Scientist: The target is a bacterial protein of the C_GCAxxG_C_C family, and the binder is a 75-residue minibinder.

Target: MKRVEQAVQMFVDGYPCAPSILASFGPDYGLDRELALRVAGPLGGGISHTDGPCGAALGAVLVLGLAFGPTDPDDQDGKDRLRAITREFLRRYEERKGSITCTDILGHNLSLPGVAERVKVEGLSKEPCPEAVRAAGEILLELLQGEAK

Starting binder: GVTKEDIRYLQNLYFIERAILALLSALSRDNSPRARELRKRLNIHLRNVQEWIADAIAEIEAKAAAEKKKKKKKS

This is the structural model for those sequences.
């Protein structure tokens, strides 16, 4: 569970949720930490406050794609496996968190005017979002370990 | 019929596609062998996700067509 705790600590330290997941798990699959932090920033806040999925969930799905994605475009079994694993992550995450959207998990719609600033100023993400990162990391680790061995 | 979960899954697939495109864009300036290999892998993932999107759209359209046939029979 070391990578899960790293991801949660990164979020607590101020990194957005998607970069926290990608930077903690991605290096094992060819996405180094520096690059993960650079490319995943726009994915935080429900994809830059567009009311998209939780960035932690999105980061975890991207790690699954790097870990299990077939390198041969004709490998249909590998493509079906990745699709199944990705769907299973989304299903487990929704079961645990009640939703995969940033709005439902946070309790505030960041796409609305002024809401992102209010959430920041009032510290409204301090409870729901670290748990969202932990949930994403734990489910991700379960799937990575189950499919590895 | 078409469910809220069907639409949400499709929305999530579009977000995953956008995320892969963002990673590819960030890697476009890095010509190291590591970055080239990662771009190759991500392009394969992009195609896979685009196939998932196409399948999800087809499923939603089929469900919507079935609902319209039921409503036409009632009218």

Where does it sit?

Colleague: Its two helices cover a largely hydrophobic surface including the target's L35, V39, L43, V61 and L90, bordered by loops and charged residues. All structures and binding outcomes here are computed predictions, not measurements.

Scientist: The starting binder is our reference. What does mutating it to R8H+R34T+R41K do?

Colleague: Predicted affinity falls, and the mutant cannot be placed reliably. In the reference, R34 forms a salt bridge with the target's D32, and R41 hydrogen-bonds to the target's backbone at Y29 and L66. Lysine may not reproduce those bonds, but the mutations cannot be separated.

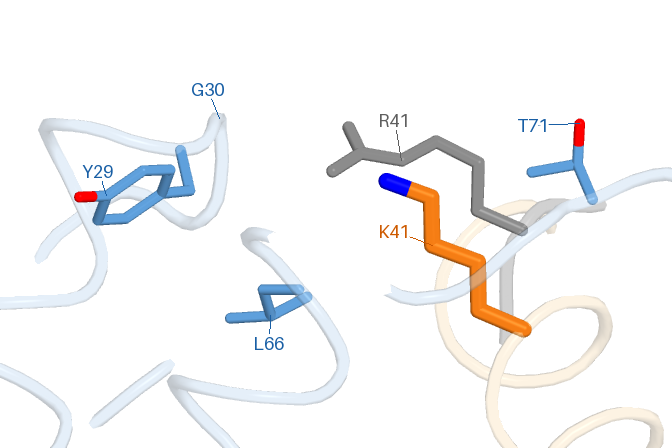
R41K near the target's Y29, L66 and T71, with the old side chain gray, the new orange and target residues blue. In every panel, a dashed line is a polar contact in that particular model; some don't hold up in repeat predictions, and the text doesn't count them.

Scientist: And Y9L+L42Q?

Colleague: It is predicted to be very damaging, leaving no dependable pose. Y9, in the first helix, lies against the target's R87 and L90, while L42 only grazes its L66. Losing the broad ring is a plausible cause, though glutamine could also disturb the second helix's packing.

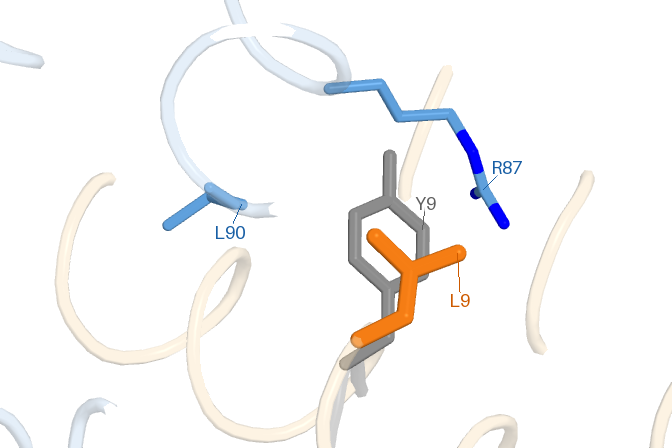
Y9L overlaid on the earlier pose, by the target's R87 and L90.

Scientist: What about R34S+E51D?

Colleague: Predicted affinity holds about level. Both shorter side chains give up salt bridges, to the target's D32 and K79 respectively, suggesting these pairs contribute little.

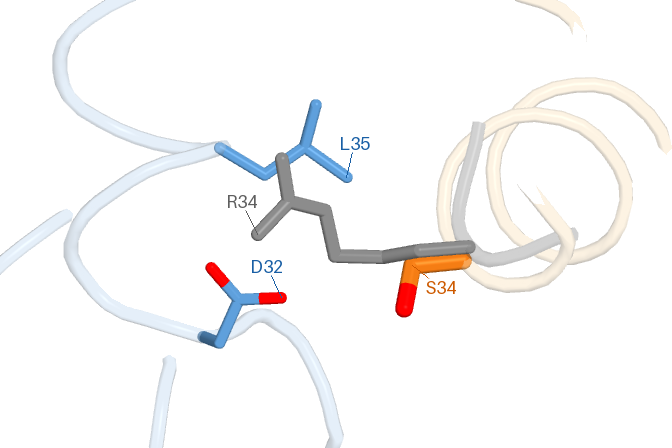
R34S by the target's D32 and L35, with the old binder overlaid on the new pose.

Scientist: How does I16V+R18F+D55N fare?

Colleague: It comes out far behind in the prediction, with its placement uncertain. Ordinarily I16 touches the target's V61, R18 its I47, and D55 pairs with its R83. Reduced packing or the lost charges could be responsible.

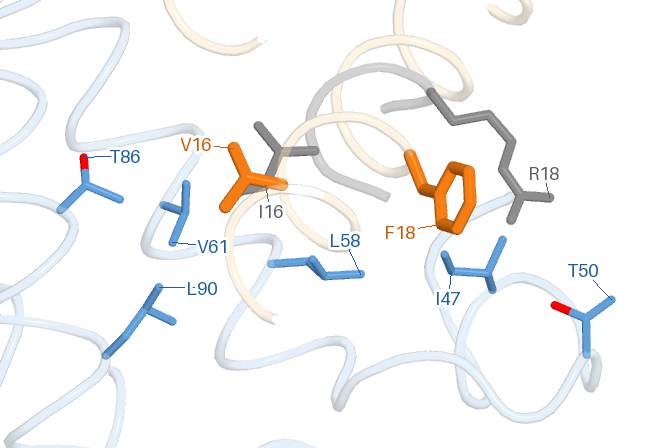
I16V and R18F amid the target's I47, L58, V61 and L90.

Scientist: Y9F+L23A+L27R?

Colleague: Predicted affinity falls sharply, and no convincing complex emerges. Position 9 loses its hydroxyl, position 23 shrinks beside the target's V39, and a charge replaces the leucine against its L35. That charge could suit a hydrophobic patch poorly.

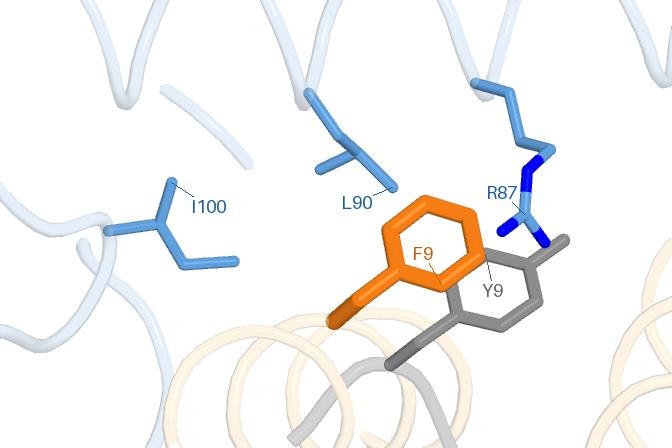
Y9F overlaid on the earlier pose, near the target's R87, L90 and I100.

Scientist: What happens with F15S+L23A+R34E?

Colleague: This is predicted to strengthen binding, and becomes the reference. S15 keeps the target's P53 but loses G52, A23 scarcely reaches its V39, and the bridge to its D32 goes. Meanwhile the binder's A26, L38 and H45 gain contacts with the target's P42, V39 and V61, respectively. Smaller side chains may let the helices settle differently.

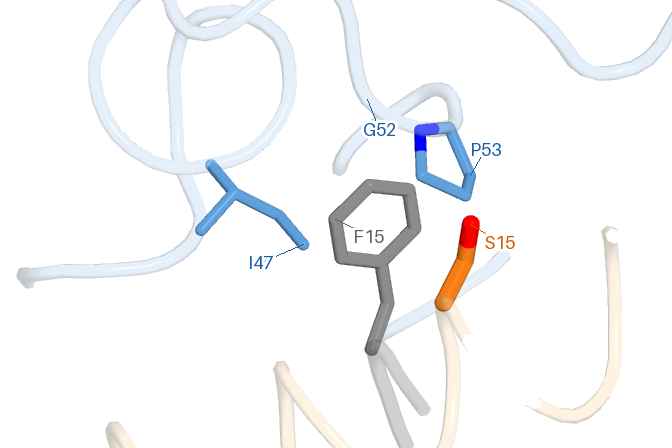
F15S beside the target's I47, G52 and P53.

Scientist: From there, Q11R+I44L?

Colleague: Predicted affinity rises, so both mutations carry forward. Position 11 makes no lasting contact either way. L44, in the second helix, keeps the target's T71 and adds P73, while the binder's R41 gains a hydrogen bond to the target's G69 backbone. A better fit against that loop seems likely.

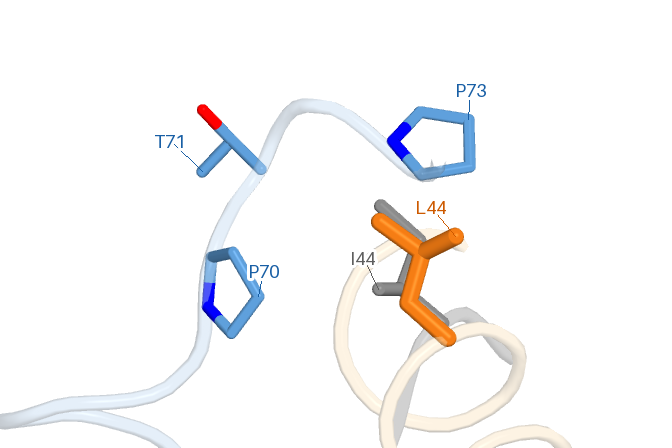
I44L by the target's P70, T71 and P73.

Scientist: And A22I+E51D?

Colleague: The pair is predicted to be tolerated, without gain, so the reference stays. I22 rests on the target's P42 and L43, which alanine hardly reached, but the binder's A26 loses P42, perhaps offsetting that. D51 retains the bridge to the target's K79.

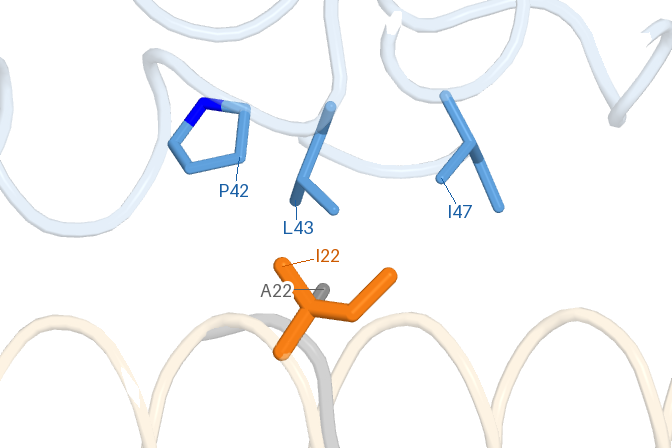
A22I near the target's P42, L43 and I47.

Scientist: What of I20L+E34F+H45T?

Colleague: It is predicted to weaken binding greatly, with no trustworthy pose. I20 and E34 only brush the target, whereas H45 sits against its V61 and G65. Threonine may be too short there, and it favors helices less.

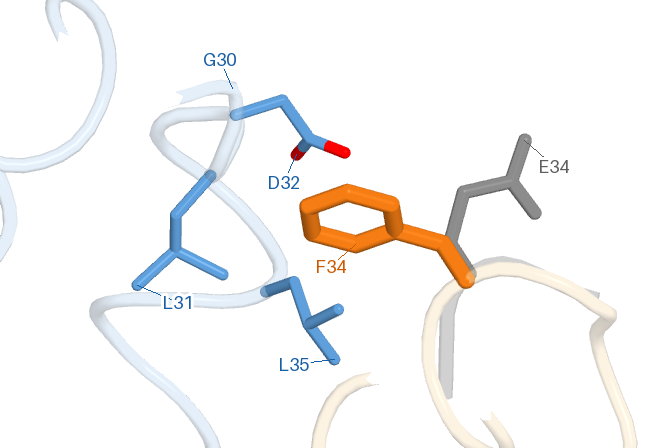
E34F near the target's L31, D32 and L35.

Scientist: N12E+I20M+A23I?

Colleague: That mutant comes out behind in the prediction. N12's hydrogen bond to the target's E94 gives way to two neighboring negative charges, while M20 remains marginal. I23 contacts the target's V39, L43 and L62, but the binder's R41 exchanges backbone bonds at target G65 and G69 for one at Y29. Repulsion or a shifted fit may outweigh the added packing.

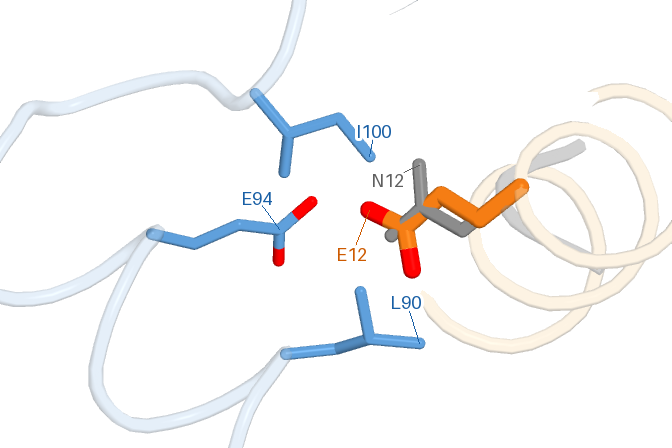
N12E beside the target's L90, E94 and I100.

Scientist: How about S15D+A19S+A23S?

Colleague: Predicted affinity falls. D15 still touches the target's P53, and S23 hydrogen-bonds to its V39 backbone, but S19 loses its L43, keeping L58. Polar groups probably pay a price for shedding water against this hydrophobic surface.

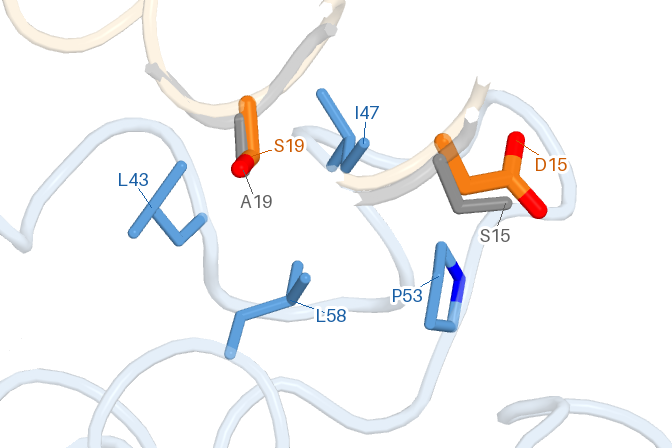
A19S and S15D among the target's L43, I47, P53 and L58.

Scientist: And N12D+S15W+A22I?

Colleague: It is predicted to be advantageous and becomes the reference. Where serine touched only the target's P53, tryptophan spreads across G52, P53, I100 and T101. I22 again meets the target's P42 and L43, and D12 keeps its packing but lacks the bond to E94. Since A22I brought no gain alongside E51D, the broad ring is the likeliest contributor.

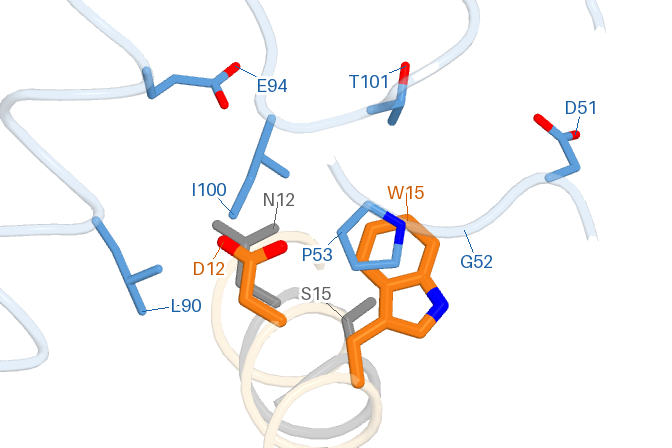
S15W and N12D by the target's G52, P53, E94, I100 and T101.

Scientist: What does A23L+E51G+W52R do?

Colleague: Predicted affinity falls steeply, and the binder finds no reliable position. W52 covers the target's L82, R83 and T86, so arginine would remove an aromatic surface and bring positive charge near R83. Glycine also drops the bridge to the target's K79 and may loosen the helix.

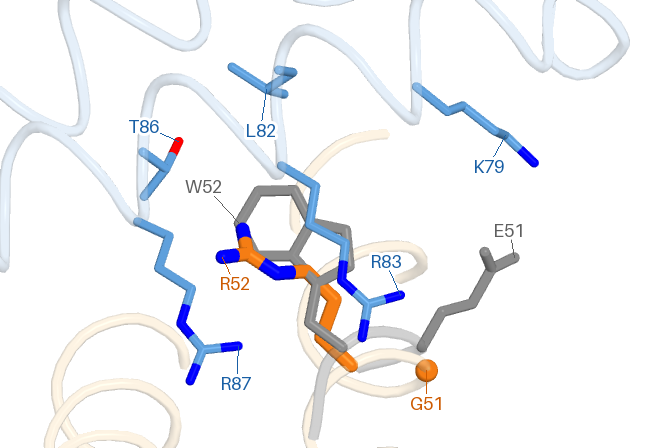
W52R and E51G overlaid on the earlier pose, by the target's K79, L82, R83 and T86.

Scientist: W15V+A23I+D30W?

Colleague: The prediction puts it far behind. V15 retains only the target's P53, and W30, in the binder's loop, trades a salt bridge with the target's R38 for packing. I23 adds hydrophobic contacts, but the binder's H45 loses target V61, and its D12 sits near the like-charged E94.

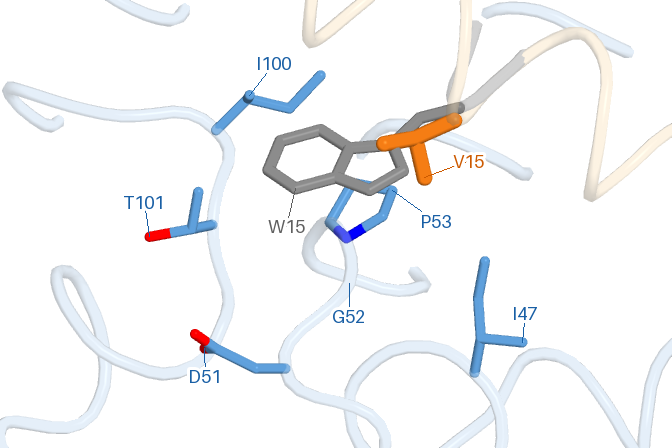
W15V near the target's G52, P53, I100 and T101.

Scientist: And W15I+A23L?

Colleague: This is predicted to be severely damaging. I15 likewise keeps just the target's P53, while L23 reaches its V39, L43 and L62, and the same shifts at H45 and D12 recur with D30 intact. That points to losing tryptophan, enlarging position 23, or both.

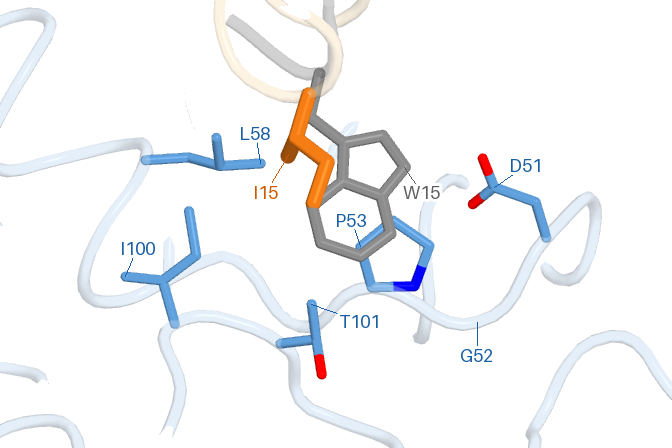
W15I beside the target's G52, P53, I100 and T101.

Scientist: What about R8Y+E34R+H45R?

Colleague: Predicted affinity is essentially unchanged, so the reference stands. Y8 loses the bridge to the target's E94. R34 pairs with the target's D32 and E34 but approaches its positive R38. R45 leaves target V61, keeps G65, and reaches G69, L82 and the P70 backbone. Gains and losses seem to cancel.

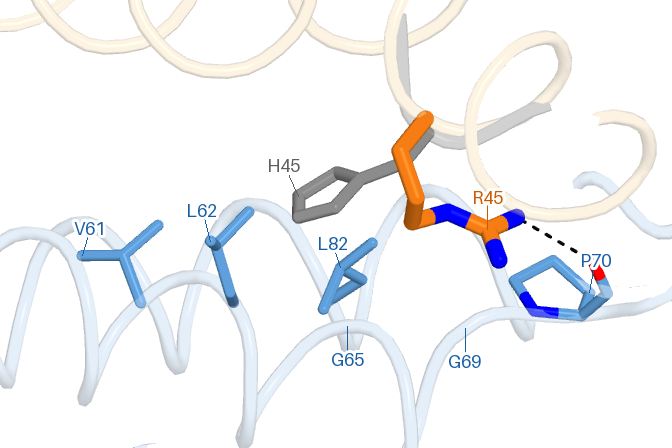
R45 replacing histidine in H45R, near the target's V61, G65, G69, P70 and L82.

Scientist: Which design is best overall?

Colleague: The one carrying Q11R+N12D+F15W+A22I+L23A+R34E+I44L. It comes out far ahead of the start in the prediction, with a confidently modelled interface.

Final binder: GVTKEDIRYLRDLYWIERAILIALSALSRDNSPEARELRKRLNLHLRNVQEWIADAIAEIEAKAAAEKKKKKKKS

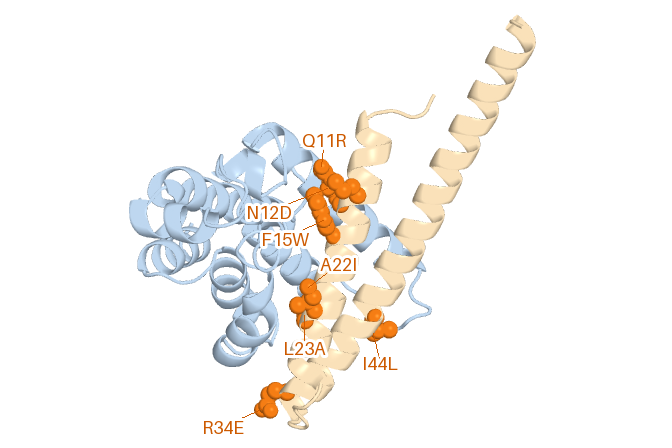
The final complex, with the target pale blue, the binder pale orange and changed side chains as orange spheres.

Scientist: So what does this target want?

Colleague: The predictions favor broad aromatic side chains: W15 across the target's P53 and I100, Y9 against its R87 and L90, and W52 over its L82, R83 and T86. Between them, they favor nonpolar binder residues at 16, 19, 22 and 27, with small alanine at 23. Along the second helix, R41 bonds to the target's backbone, L44 meets its T71, histidine or arginine fits at 45, and D55 pairs with its R83. Salt bridges from binder positions 34 and 51 look dispensable.

They disfavor valine or isoleucine replacing W15, renewed bulk at 23, polar groups at 19 or 27, and acids crowding the target's E94. Every mutant combines mutations, so these preferences remain inferences.